User: The target is CRISPR-associated endonuclease Cas2 from Roseomonas marmotae.

Target sequence: MYVLITYDVEARRTRRFHKLLSRYLVQEQNSVFGGEMTNATLLRLHRELAKIARDDDRVFQVIAENRHNVAVSLLCKSDTNATLRNVAHDHHIKNNMVL

Starting nanobody, numbered sequentially: QVKLEESGGGLVQAGGSLRLSCAASERTSSMQSMAWFRQAPGAEREFVAVISLQVGLTYYADSVKGRFTISRDNAKVTVYLQMNNLKREDTAVYFCAVSMTITFSKRPSRYDYWGQGTQVTVSS

All structures and binding outcomes here are computed predictions, not measurements.

What does T103->V do in the binder's CDR3, where T103 has no steady target contact?

Reply: The modelled interaction gets stronger, and this mutant becomes the working design. V103 rests against target A53, D57 and V59, and binder T101 gains a hydrogen bond to the target's V59 backbone, although contacts with target A50 disappear. Valine probably helps seat the loop on this largely nonpolar patch.

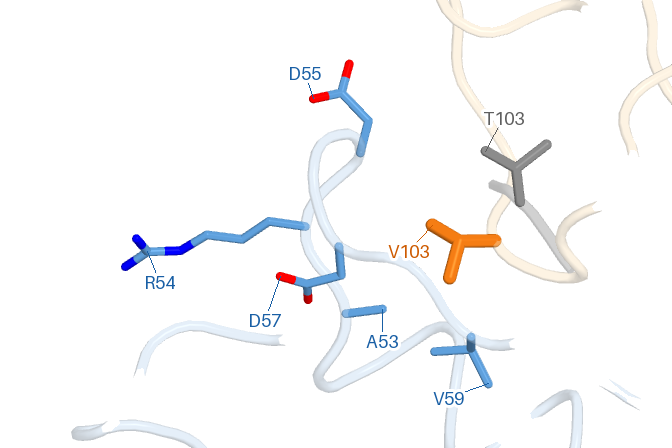
T103->V near target A53, D57 and V59, with the old side chain gray, the new one orange and target residues blue. The close-ups each come from a single predicted structure, whose polar contacts are dashed; a bond that most other predictions lack is treated as absent in the text.

User: What about Q32->L/Q54->N/R110->N?

Reply: Binder Q32 hydrogen-bonds to target Q61, Q54 to target N39, and R110 to the target's D55 backbone. Replacing them is predicted to weaken binding greatly, and no reliable pose emerges. Losing those bonds may be responsible.

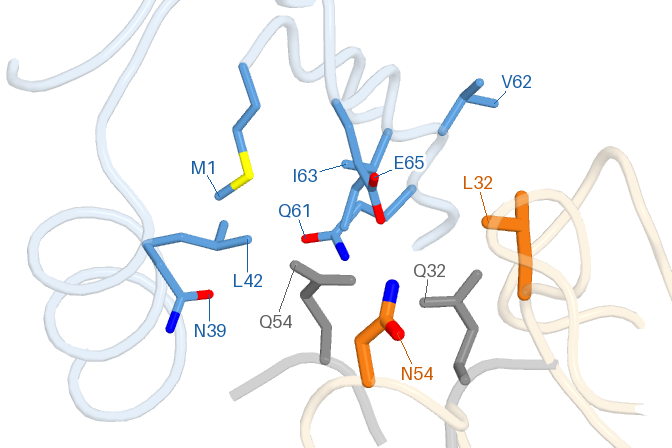
Q54->N and Q32->L with target N39, Q61 and I63.

User: And Q32->T alone?

Reply: In CDR1, Q32 bonds to both the backbone and side chain of target Q61. The edit is predicted to be strongly deleterious, leaving the binder's placement uncertain. Threonine is polar too, but probably too short to reach.

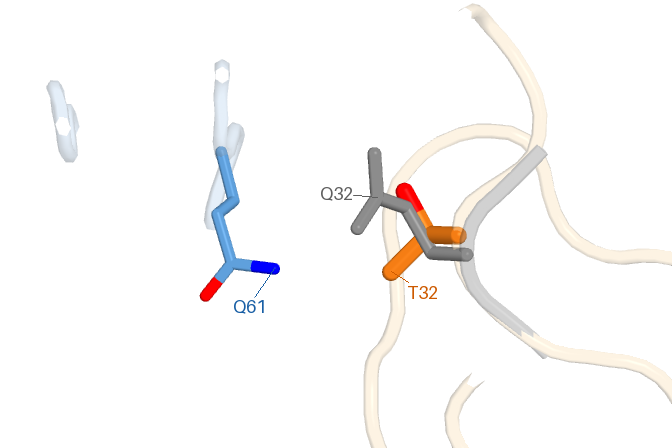
Q32->T beside target Q61.

User: Binder K106 only grazes target D55. How does K106->L fare?

Reply: The modelled interaction gets much weaker, with no dependable pose. So faint a contact hardly explains this, though a positive charge may matter near the target's acidic loop.

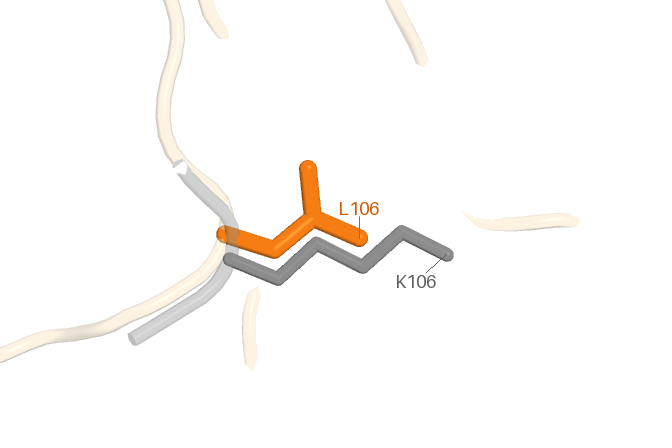
K106->L, with no target residue close enough to draw.

User: What happens with T101->S/K106->R/D112->E?

Reply: Binder T101 bonds to the target's V59 backbone, K106 brushes target D55, and D112 has no steady partner. The combination is predicted to be beneficial and joins the working design. S101 keeps the bond, R106 forms a salt bridge and a backbone hydrogen bond with target D55, and E112 pairs with target R58. Binder R107 loses its own bridge to D55. The longer charged side chains plausibly reach their partners better, but no single edit can be credited.

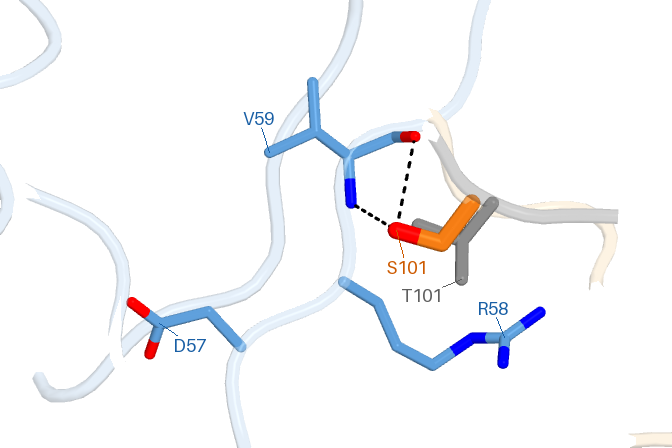
T101->S with target D57, R58 and V59.

User: How about S30->F/Q32->L/R110->H?

Reply: Binder S30 has no lasting contact, Q32 bonds to the target's Q61 backbone, and R110 now forms a salt bridge with target D56. Predicted binding weakens sharply, and the mutant cannot be placed reliably. Removing either polar link could contribute.

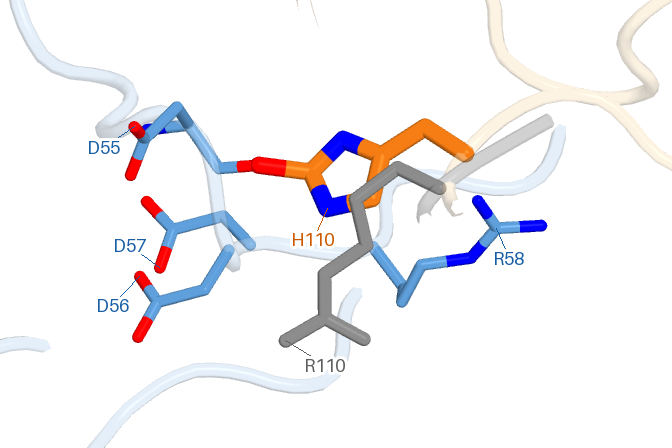
R110->H near target D55, D56 and R58.

User: What does V55->T/I102->L/S105->Y do?

Reply: Binder V55 lies against target helix residues L42, L43 and H46. Binder I102 touches target H46, V59 and Q61, pairing backbones with V59, while S105 bonds to the target's D55 backbone. The modelled interaction gets far weaker, without a trustworthy pose. Added polarity, altered branching or extra bulk could each spoil the fit.

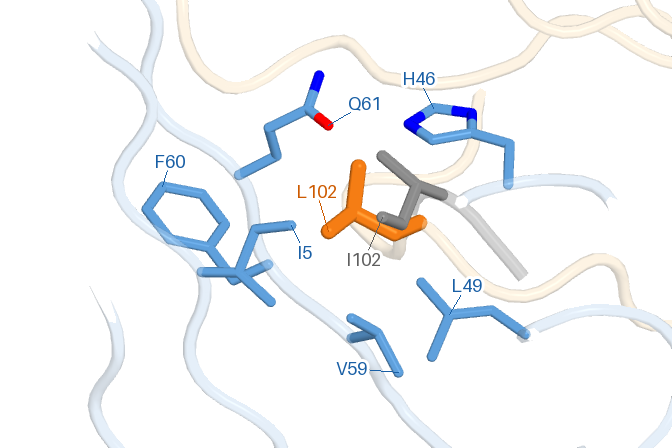
I102->L among target H46, V59 and Q61.

User: And S33->T/M100->N/V103->T?

Reply: Binder S33 has no steady contact, M100 leans on target F60, and V103 meets target L49, A53, D57 and V59. This mutant is predicted to strengthen binding and becomes the working design. N100 keeps the F60 contact and adds a hydrogen bond to target R58, T33 remains unengaged, and T103 retains all of valine's partners except D57. The new bond may explain the gain, though it is not isolated. In this setting, position 103 evidently does not require valine.

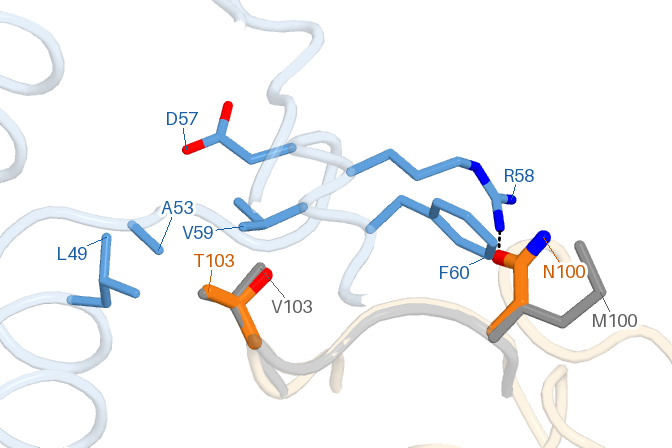
V103->T and M100->N with target L49, A53, R58 and F60.

User: Binder S105 sits against target D55 and bonds to its backbone. What about S105->E?

Reply: It is predicted to be highly deleterious, and no convincing pose remains. Glutamate probably crowds the site while bringing negative charge toward the target's aspartates.

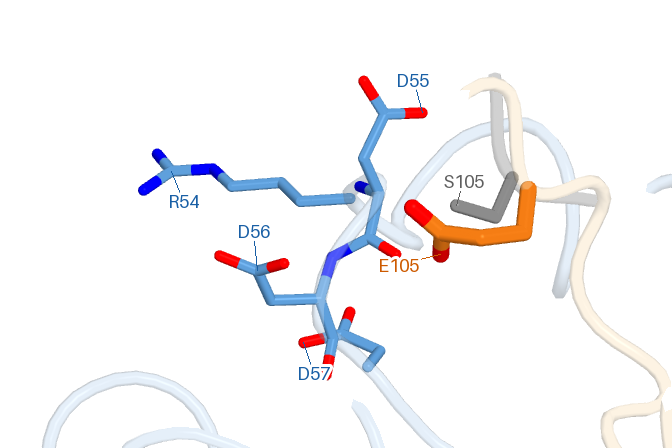
S105->E beside target D55, D56 and D57.

User: How does Q32->W/S52->E/I102->E fare?

Reply: Binder Q32 bonds to target Q61, S52 skims target H46, and I102 lies between the target's helix and strand. The modelled interaction gets much weaker, with placement unresolved. Burying a charge at 102 is one plausible cause, and losing glutamine is another.

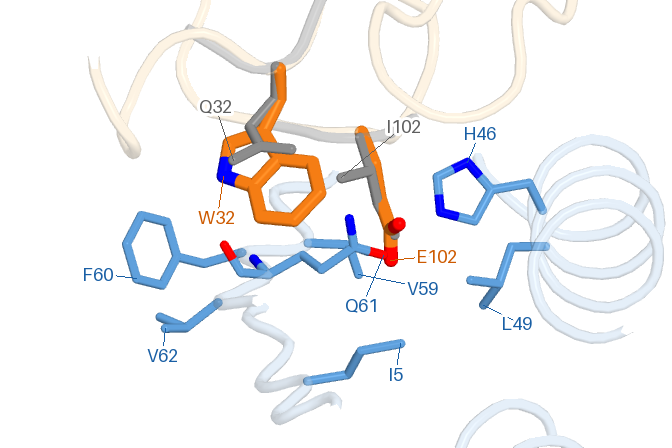
I102->E and Q32->W with target H46, V59 and Q61.

User: What about S101->L/T103->I/R107->K?

Reply: Binder S101 bonds to the target's V59 backbone, T103 touches target L49, A53 and V59, and R107 forms a salt bridge with target D56. The set is predicted to weaken binding. K107 keeps the bridge, but L101 lacks the bond, I103 loses L49, and binder N100 lets go of target R58 and F60. Larger side chains may shift the loop.

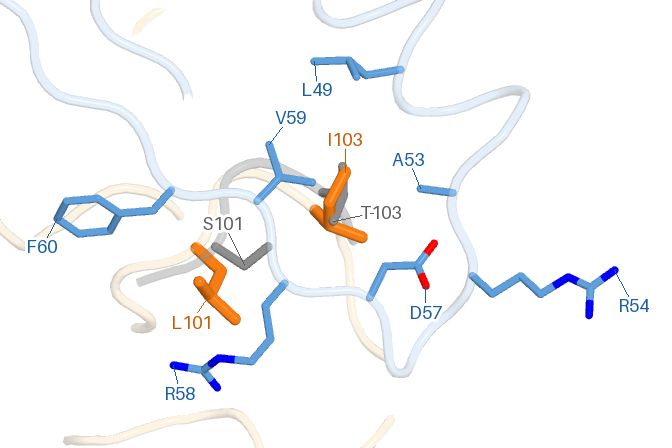
T103->I and S101->L near target A53, R58 and V59.

User: And L57->K/T103->V/F104->Y?

Reply: Binder L57 rests on target H46 and R47, T103 occupies its nonpolar patch, and F104 lightly touches target R54 and D55. Predicted binding falls steeply, with no settled pose. Since valine suits 103 in an earlier mutant, suspicion falls more on lysine near the positive target R47, or on the tyrosine.

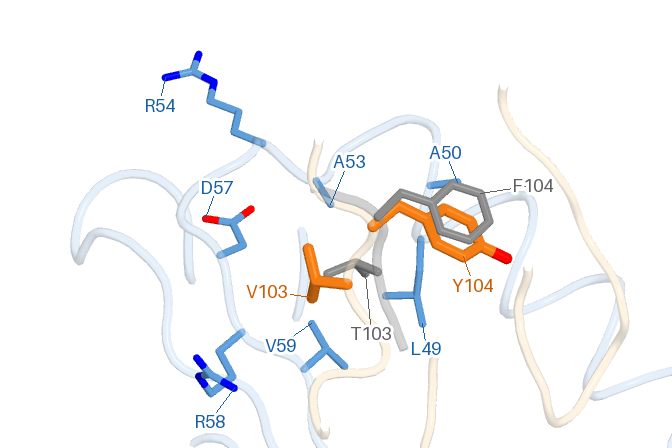
T103->V and F104->Y with target L49, A53 and R54.

User: What does I102->T/T103->V/R106->K do?

Reply: Binder I102 and T103 both contact target V59, and R106 pairs with target D55. The mutant is predicted to be strongly deleterious and has no reliable placement. Threonine may fill isoleucine's space poorly, although the edits cannot be separated.

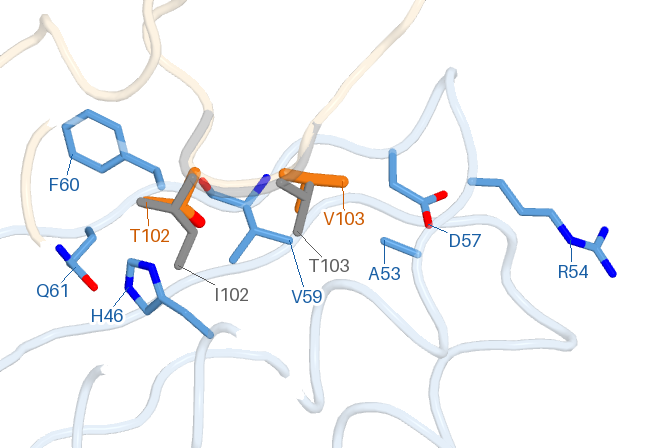
I102->T and T103->V near target H46, A53 and V59.

User: How about S105->T, at the serine that bonds to the target's D55 backbone?

Reply: The modelled interaction gets weaker. T105 keeps the same bond and packing, so the contacts do not explain the loss. The extra methyl may be awkward to accommodate.

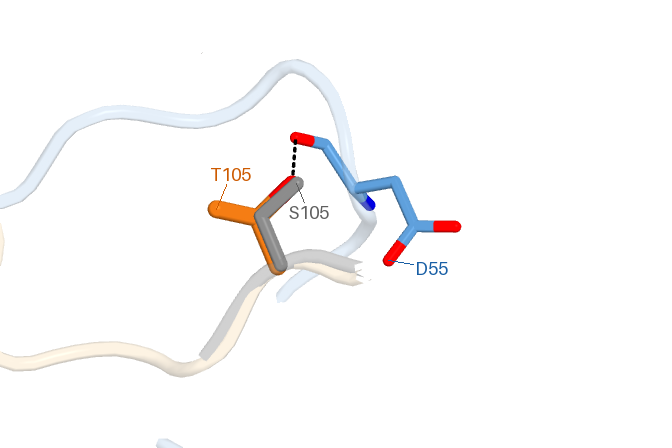
S105->T beside target D55.

User: And L57->E/S105->R/E112->K?

Reply: Binder L57 touches target H46 and R47, S105 holds target D55, and E112 pairs with target R58. These edits are predicted to weaken binding severely, leaving no credible pose. Charge reversal at 112 likely turns attraction into repulsion, and the other edits may disrupt packing.

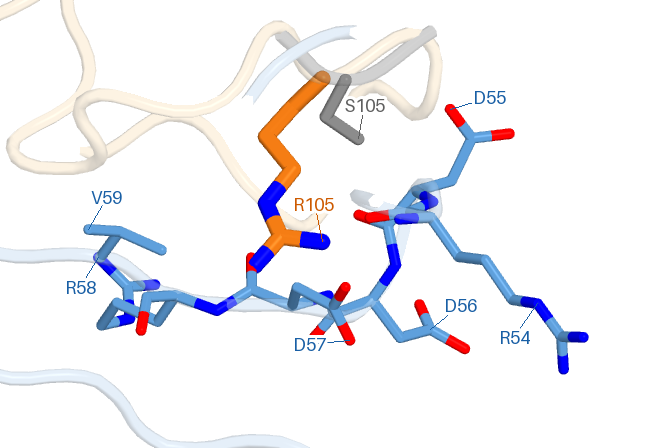
S105->R with target D55, D56 and D57.

User: In CDR2, Q54 hydrogen-bonds to target N39 and touches target I63. What does Q54->N do alone?

Reply: The modelled interaction gets far weaker, and the pose becomes uncertain. Asparagine keeps the amide but is one carbon shorter, suggesting that reach matters.

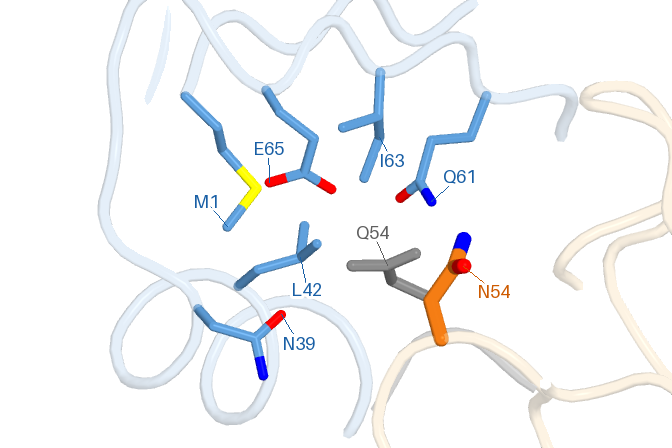
Q54->N near target N39 and I63.

User: What happens with Q32->I/N100->Y/R110->F?

Reply: Binder Q32, N100 and R110 hydrogen-bond to target Q61, R58 and D56, respectively. The change is predicted to be very deleterious, with no dependable placement. These more hydrophobic replacements probably cannot preserve the polar links.

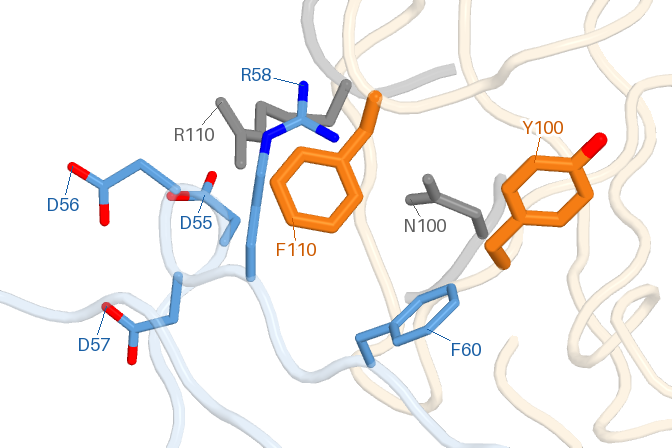
R110->F and N100->Y with target D56, R58 and F60.

User: How does S105->L fare, replacing the serine against target D55?

Reply: Predicted binding gets much weaker. L105 loses the hydrogen bond and only brushes target D55, D57 and R58, while binder T103 and R107 also lose packing. Leucine's bulk seems to push the loops apart.

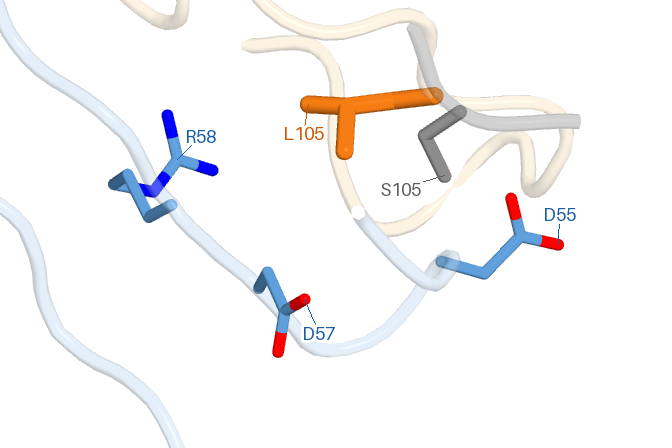
S105->L beside target D55, D57 and R58.

User: What about Q32->A/S99->T/I102->V?

Reply: Binder Q32 bonds to target Q61, S99 grazes target R58, and I102 nestles against target H46, V59 and Q61. The mutant is predicted to weaken binding greatly and yields no clear pose. Shortening residues 32 and 102 plausibly sacrifices both a bond and close packing.

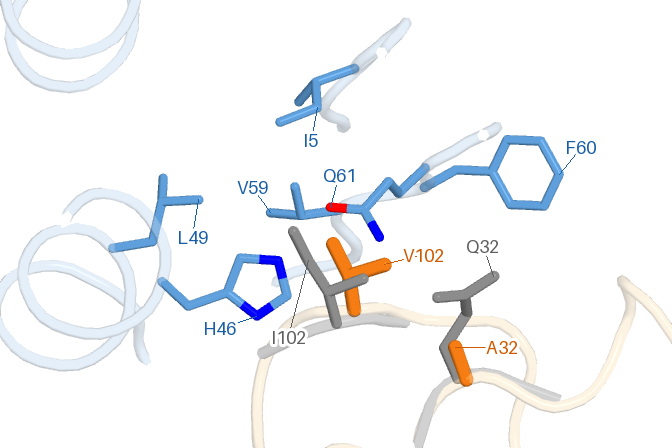
I102->V and Q32->A with target H46, V59 and Q61.

User: Which design is best overall?

Reply: The working design carrying S33->T/M100->N/T101->S/K106->R/D112->E, with position 103 back at threonine. Its modelled interaction is far stronger than the starting design's, though confidence in the interface is moderate.

Its sequence is: QVKLEESGGGLVQAGGSLRLSCAASERTSSMQTMAWFRQAPGAEREFVAVISLQVGLTYYADSVKGRFTISRDNAKVTVYLQMNNLKREDTAVYFCAVSNSITFSRRPSRYEYWGQGTQVTVSS

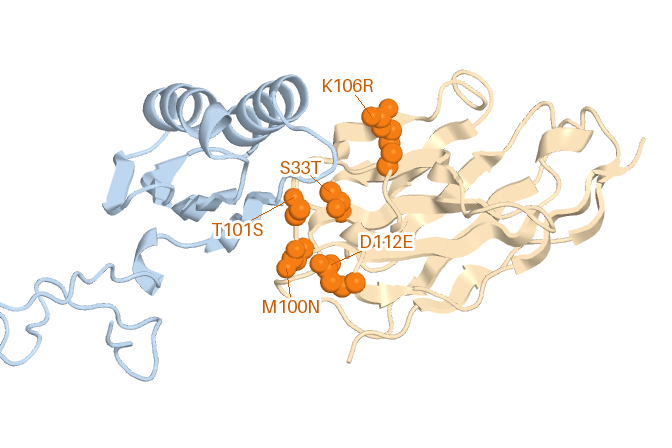
The final complex, with the target pale blue, the binder pale orange and side chains that differ from the start as orange spheres.

User: What does this target want from a binder?

Reply: The predictions favor a nonpolar center, with binder V55 and L57 on the target helix and I102 pairing backbones with target V59. These positions change only in combinations, so their individual importance is inferred. Threonine or valine can serve at binder 103.

Around that center, they favor polar side chains of the right length. Single edits support glutamine at binder 32 and 54, serine at 105 and a positive residue at 106. As a group, binder R106 and R107 facing target D55 and D56, N100 and E112 facing target R58, and a small S101 also appear favorable.

The predictions argue against shortening either glutamine, enlarging S105 or putting leucine at 106. Less directly, they discourage replacing I102 or reversing the charge at 112.